# An antibody Fv at the edge of a profilin sheet

The surface of profilin covered by this antibody Fv joins a helix, a pair of strands and nearby loops, and presents several acidic side chains around a tyrosine. Every structure and effect on binding described here is predicted by computation rather than measured.

Profilin sequence: MSHLQTLLLDTLLGTKHVDSAALIKLQERSLCVASPGFNVMPSDVRTLVNGFAKNPLQTRREGLYFREKDYKCVRADDYSLYAKNENTGVVVVKTHLYLLVATYTEGMYPSVCVEATEKLGEYLRKKGS

Starting Fv: VH: QVQLVQSGSELKKPGASVKVSCKASGYTPLRRAINWVRQAPGQGLEWMGWIKLKDGKPTYAQGFTGRFVFSLDTSVSTAYLQISSLKAEDTAVYYCARTRVPPPDDTSPDYRLDVWGQGTTVTVSS VL: DIQMTQSPSTLSASVGDRVTITCRASQSISSNLAWYQQKPGKAPKLLIYKASSLKSGVPSRFSGSGSGTEFTLTISSLQPDDFATYYCQQTKTLPLTFGQGTKLEIK

Predicted complex (target, then binder):
Amino acid sequence: MSHLQTLLLDTLLGTKHVDSAALIKLQERSLCVASPGFNVMPSDVRTLVNGFAKNPLQTRREGLYFREKDYKCVRADDYSLYAKNENTGVVVVKTHLYLLVATYTEGMYPSVCVEATEKLGEYLRKKGS
Amino acid sequence: QVQLVQSGSELKKPGASVKVSCKASGYTPLRRAINWVRQAPGQGLEWMGWIKLKDGKPTYAQGFTGRFVFSLDTSVSTAYLQISSLKAEDTAVYYCARTRVPPPDDTSPDYRLDVWGQGTTVTVSS
Amino acid sequence: DIQMTQSPSTLSASVGDRVTITCRASQSISSNLAWYQQKPGKAPKLLIYKASSLKSGVPSRFSGSGSGTEFTLTISSLQPDDFATYYCQQTKTLPLTFGQGTKLEIK
Repeated sequence: MSHLQTLLLDTLLGTKHVDSAALIKLQERSLCVASPGFNVMPSDVRTLVNGFAKNPLQTRREGLYFREKDYKCVRADDYSLYAKNENTGVVVVKTHLYLLVATYTEGMYPSVCVEATEKLGEYLRKKGS
Repeated sequence: QVQLVQSGSELKKPGASVKVSCKASGYTPLRRAINWVRQAPGQGLEWMGWIKLKDGKPTYAQGFTGRFVFSLDTSVSTAYLQISSLKAEDTAVYYCARTRVPPPDDTSPDYRLDVWGQGTTVTVSS
Repeated sequence: DIQMTQSPSTLSASVGDRVTITCRASQSISSNLAWYQQKPGKAPKLLIYKASSLKSGVPSRFSGSGSGTEFTLTISSLQPDDFATYYCQQTKTLPLTFGQGTKLEIK
């Protein structure tokens, strides 16, 4: 298990309010690491990198199609995306090198998922990542 | 959950017009199209075309480019099928169904019909 | 236009049987094939998309396979609720086209 994967598990999944998490390399447009069982397809990576990261306003208007589901965009700006579908949701935070992706599902508090993801994103930005 | 609710059955005479509505409830992103599918009595399913929600631009299958008009009213989340100069052969159940229309740079779109209306029976008899 | 041909047109079977319905495309559609179930008086219901992906809520006795031009829908142990008409559809290009349907009847 890589050092980055351990970081995702401990800081995000360890809260009990993050179901899955991943890091996507912005420059390479590829998956870097993901929590076990989180199947992020190349098309999902393209959606986040070429859609959200390049045009957050369009993502705000059109919503997010991710892992075969439609999520209504609650927030999308240059640095973050919050999108939900009923009791599930996706939080994306942009750092210098990565898109940090976290999901939550039924029984999890979205606010805790958002806070943990934003904090890890801030940590990575401070490290030049 | 997304639902498509269609208007009720219609009994019409030849030469009349009919307008079938298809109202979407629940979240419907702009990158969708509402398809119209015809099923004549005892027959299979026939794709008539679709209308894209983002720009309201219809596409008609061959054979449906004349008397058939698709339209949208986005203020009430409703798609319409209008059939003019009705003929007996227009007797059918008409379904609306939703598909995803991905961005142009998607190299592998999949136009499956994931949500269906309950159908509207149009009967044309003299 | 891509033509879709189903076989058989009618299939008689008993509860508990394993049944297979085939669908052939006139040209390659990769894995862009959907299967629908339609009961009398009801709208079609999506069962399988991309040839083998099971729609959420569809019983696991349903499965799909194939790619290119040849595809199958299999019901591993037929239940009373499964007697219906089944349609395949290519989902790759416009115009969207359906197979003519397979009516699955109780023997």

Binder residues carry HC or LC for the heavy or light chain, and numbering is sequential along each chain. Initially, HC R31 and HC K54 form salt bridges with profilin E62, HC R32 and HC R98 with profilin D70, and HC R112 and LC K50 with profilin E68.

## CDR-H1 and the light-chain rim

The first variant combines HC Y27W, HC P29F and LC K50H, and is expected to reduce affinity. HC Y27 originally rests against profilin D70 and K72, with HC P29 also against D70. Larger rings may crowd this strand, while histidine, mostly neutral, is a poor substitute for lysine beside profilin E68. The variant cannot be placed reliably, so these reasons are conjecture. The starting design remains the running best.

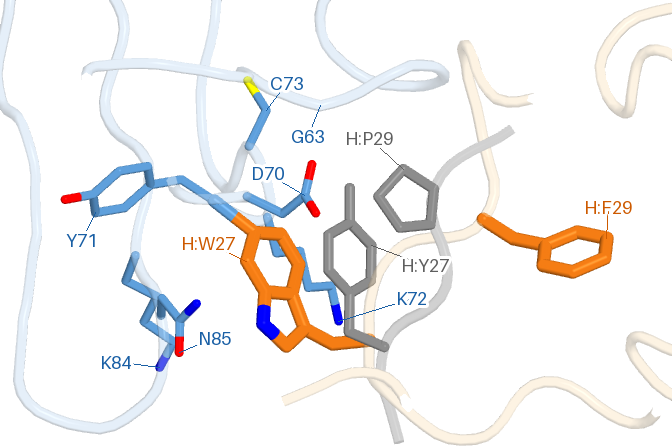
HC Y27W and HC P29F near profilin D70, Y71 and K72, with old side chains gray, new ones orange and target residues blue. Dashes in these pictures mark polar contacts in a single prediction; some don't hold up in repeat predictions, and the text doesn't count them.

Lower affinity is also expected from HC R31I, LC Y49K and LC K50F. Hydrophobic side chains replace salt-bridge partners of profilin E62 and E68. The new lysine, at a position that only grazed E68, apparently fails to compensate, though its contacts are uncertain.

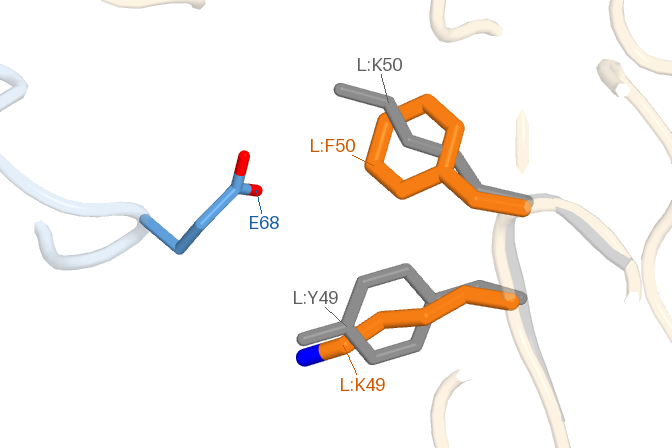
LC K50F and LC Y49K beside profilin E68, with the variant overlaid on the earlier pose.

Pairing HC R31Y with HC L53Y is expected to enhance affinity greatly. HC Y31 lies against profilin E62, and HC L30 joins it there, while the salt bridges from HC positions 31 and 54 disappear. HC Y53 makes no lasting contact. Close packing may be worth more here than exposed ion pairs, which compete with water, but neither swap is tested alone. Both pass into the running best.

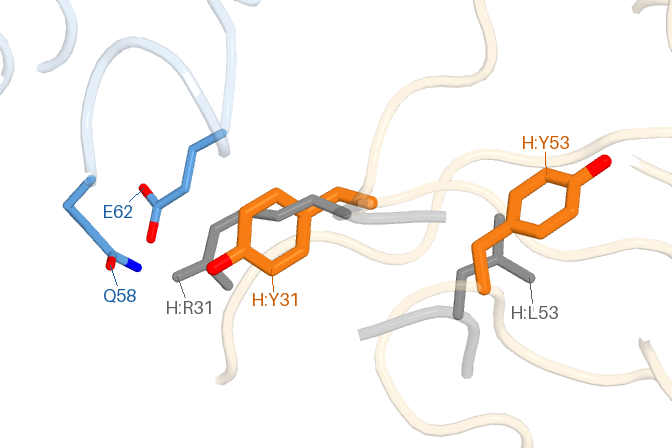
HC R31Y and HC L53Y with profilin Q58 and E62.

HC P29A, HC Y31R and HC R32H together are expected to reduce affinity sharply. They remove the ring against profilin E62, along with the proline contact and one salt bridge at D70. No dependable pose emerges, but histidine probably lacks the reach and charge to replace arginine.

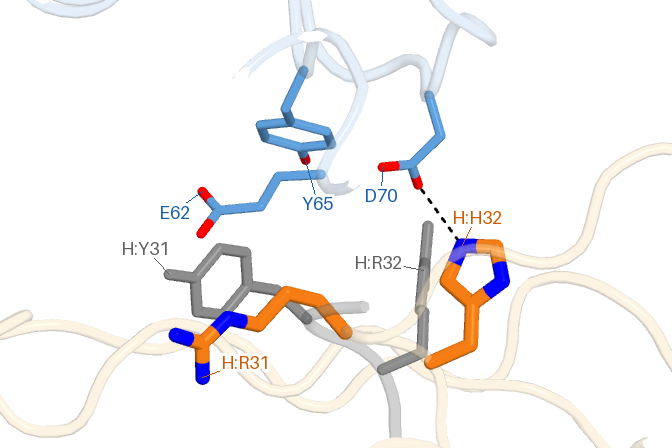
HC R32H and HC Y31R near profilin E62, Y65 and D70.

## CDR-H3 and CDR-H1 across the acidic patch

A variant carrying HC T99A, HC P109D and HC R112Y is expected to reduce affinity. HC positions 99 and 109 have no persistent contact before or after. HC Y112 trades the salt bridge to profilin E68 for a hydrogen bond to Y65, which suggests that a neutral donor does not make up for the lost charge.

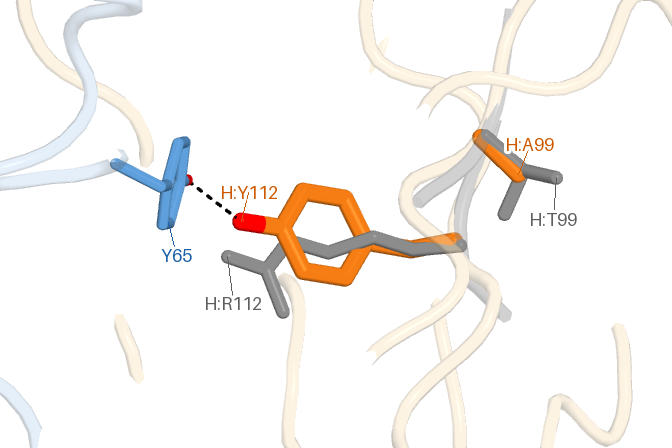
HC R112Y and HC T99A with profilin Y65, the old binder overlaid on the new pose.

A large reduction in affinity is predicted for HC L30A, HC Y31K and HC R32K. In the running best, HC L30 covers profilin R61 and E62, HC Y31 also meets E62, and HC R32 pairs with D70. Alanine offers less surface, and lysine has neither a flat ring nor arginine's forked hydrogen-bonding group. Any of these losses could matter, since the variant's placement is unresolved.

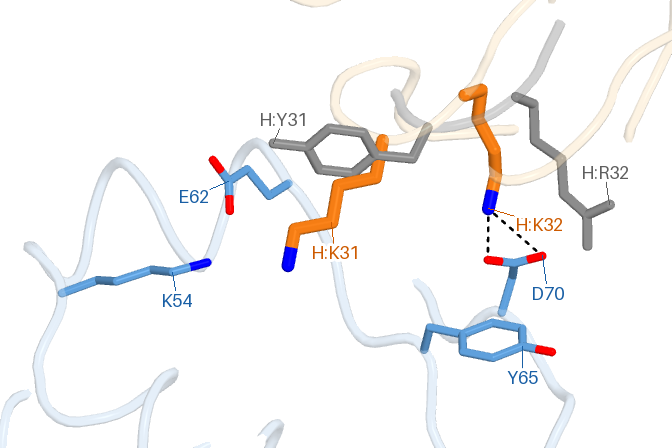
HC Y31K and HC R32K near profilin E62, Y65 and D70.

The swaps HC Y31N, HC P104D and LC N32A are likewise expected to reduce affinity greatly. The small asparagine only brushes profilin E62 and D70, and HC L30 loses its hold on E62. The other two positions form no stable contact in either design. HC K54 regains its salt bridge to E62, evidently without offsetting the losses.

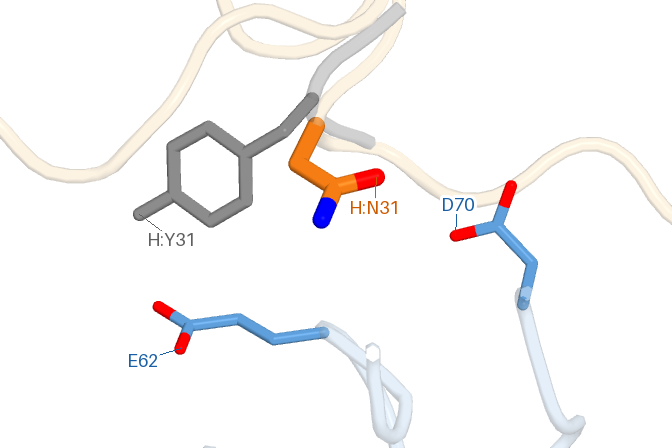
HC Y31N with profilin E62 and D70.

With HC T99S, HC T107D and HC R112K, affinity is expected to be enhanced. HC D107 forms a salt bridge with profilin R46, where threonine had no regular partner. HC K112 keeps the bridge to profilin E68 and adds a hydrogen bond to Y65, while HC position 99 stays out of contact.

Elsewhere, HC Y31 moves from profilin E62 onto G63 and L64, hydrogen-bonding to the L64 backbone, and LC K50 loses its bridge to E68. The gain may come from the new polar contacts, the reseated tyrosine or both. All three swaps enter the running best.

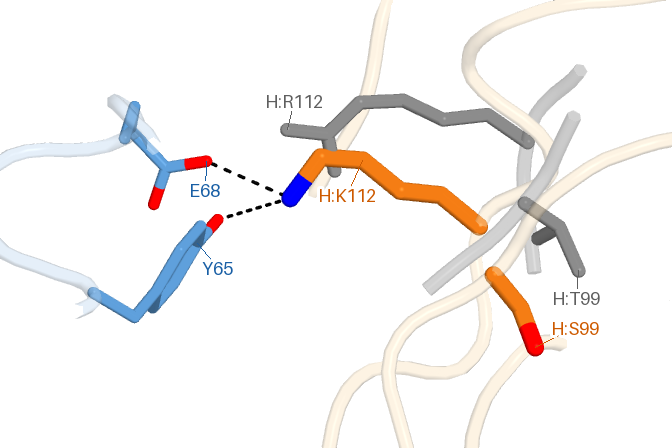
HC R112K and HC T99S with profilin Y65 and E68.

HC K54R, HC D105E and HC K112Y are expected to reduce affinity substantially. In the running best, HC K54 again pairs with profilin E62, HC D105 hydrogen-bonds to N50, and HC K112 engages Y65 and E68. Two swaps keep their charge but lengthen the side chain, and the third removes a cation. Without a trustworthy pose, altered reach cannot be separated from lost charge.

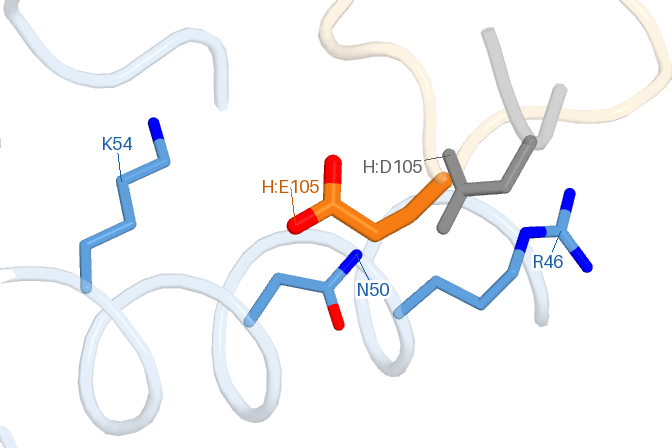
HC D105E near profilin R46 and N50, with the variant overlaid on the earlier pose.

## The strand edge and profilin D70

Combining HC Y31T and HC R32S is expected to reduce affinity steeply. HC Y31 by now nestles against profilin G63, L64, Y65 and D70, with hydrogen bonds to D70 and the backbones of L64 and Y65. Threonine keeps a hydroxyl but probably cannot span this site, and serine cannot reproduce the salt bridge from HC R32 to D70. The new contacts remain undetermined.

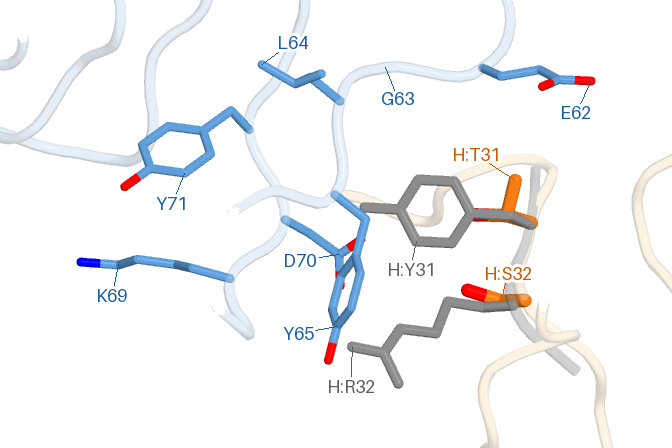
HC Y31T and HC R32S beside profilin G63, L64, Y65 and D70.

Much lower affinity is predicted for HC L30F, HC Y31R and HC D105T. HC F30 still touches profilin E62 but lacks the backbone hydrogen bond that leucine made. HC R31 leaves the strand to pair with E62, and the HC K54 bridge is lost. HC T105 gives up the bond to profilin N50. An added contact from HC Y27 to D70 seems small recompense for these hydrogen bonds.

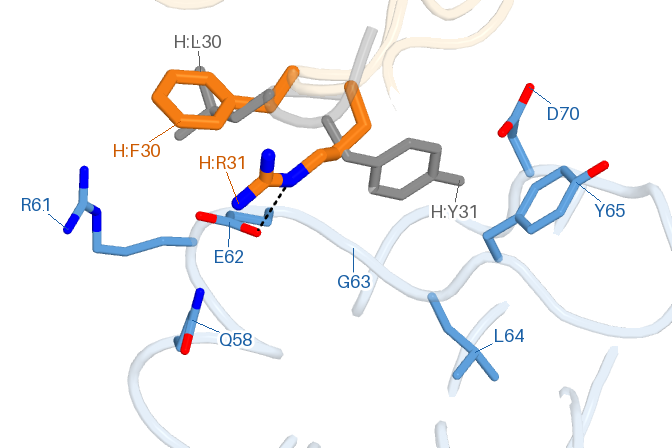
HC Y31R and HC L30F near profilin R61, E62, L64 and D70.

The variant with HC Y31R, HC D107T and HC K112G is expected to reduce affinity strongly. Arginine again settles on profilin E62 instead of the strand, and the two CDR-H3 positions release R46, Y65 and E68. The Fv shifts, bringing LC Y49, LC K55 and LC S56 into polar contact with E68. Extra partners for one glutamate appear not to replace anchors spread over the surface.

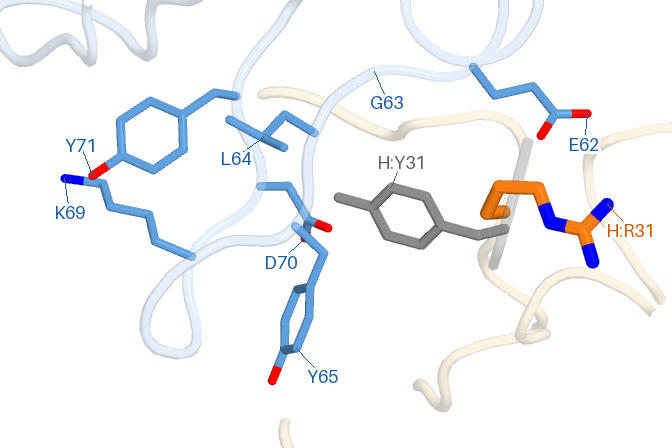
HC Y31R with profilin E62, G63, L64, Y65 and D70.

A marked reduction in affinity is expected from HC P29S, HC R32T and HC R100M. HC P29 and HC R32 normally meet profilin D70, and HC R100 lies against Y65. Removing two positive charges and a rigid proline could weaken attraction and loosen CDR-H1, although the modelled complex is too uncertain to show this.

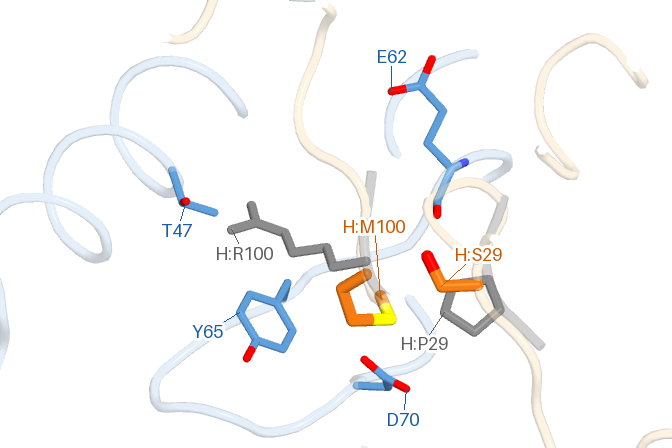
HC P29S and HC R100M near profilin Y65 and D70, with the variant overlaid on the earlier pose.

HC P29G with HC K112R is expected to reduce affinity greatly. Glycine exchanges the proline's packing for a backbone hydrogen bond to profilin D70, which HC Y27 now also touches. Arginine keeps the bridge to profilin E68 but loses the bond to Y65. HC Y31, though unchanged, slips from G63 and L64 back to E62, suggesting that its seating depends on the residues around it. Either swap could be responsible.

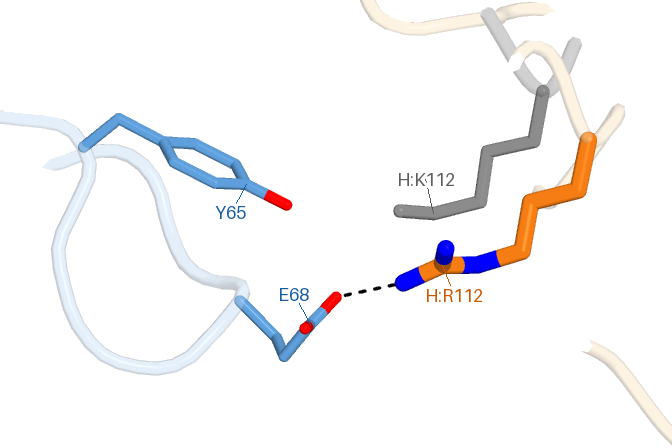
HC K112R beside profilin Y65 and E68.

## The whole interface

The best design overall carries HC R31Y, HC L53Y, HC T99S, HC T107D and HC R112K, and is expected to bind far more tightly than the starting Fv.

Final Fv: VH: QVQLVQSGSELKKPGASVKVSCKASGYTPLYRAINWVRQAPGQGLEWMGWIKYKDGKPTYAQGFTGRFVFSLDTSVSTAYLQISSLKAEDTAVYYCARSRVPPPDDDSPDYKLDVWGQGTTVTVSS VL: DIQMTQSPSTLSASVGDRVTITCRASQSISSNLAWYQQKPGKAPKLLIYKASSLKSGVPSRFSGSGSGTEFTLTISSLQPDDFATYYCQQTKTLPLTFGQGTKLEIK

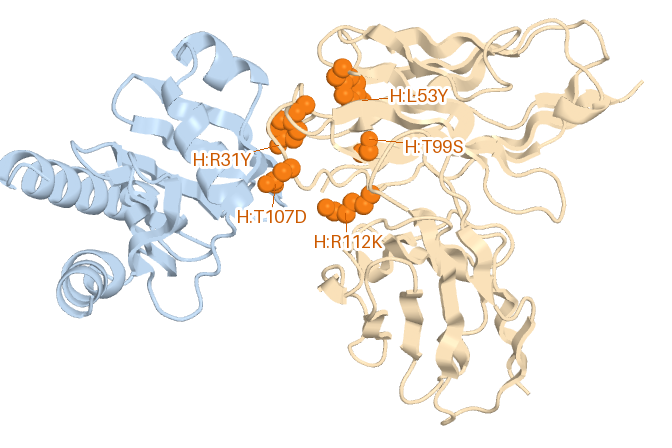
The final complex, with profilin pale blue, the Fv pale orange and side chains that differ from the start as orange spheres.

The predictions favor an interface carried by CDR-H1 and CDR-H3, although grouped swaps leave each residue's share uncertain. At its centre is tyrosine at HC 31, offering a ring and hydrogen bonds to profilin's strand edge, with proline at HC 29 and leucine at HC 30 alongside.

Around it, the predictions favor matched charges: arginines at HC 32 and 98 for profilin D70, lysine at HC 112 for E68 and Y65, and aspartate at HC 107 for R46. HC R100 against profilin Y65 and HC D105 at N50 extend the contact.

The changes to avoid, on these predictions, are small or cationic replacements at HC 31, loss of the HC 29 proline or HC 32 arginine, and neutral residues at HC 112. Even on this acidic surface, a further salt bridge appears to be a poor trade for a well-seated aromatic ring.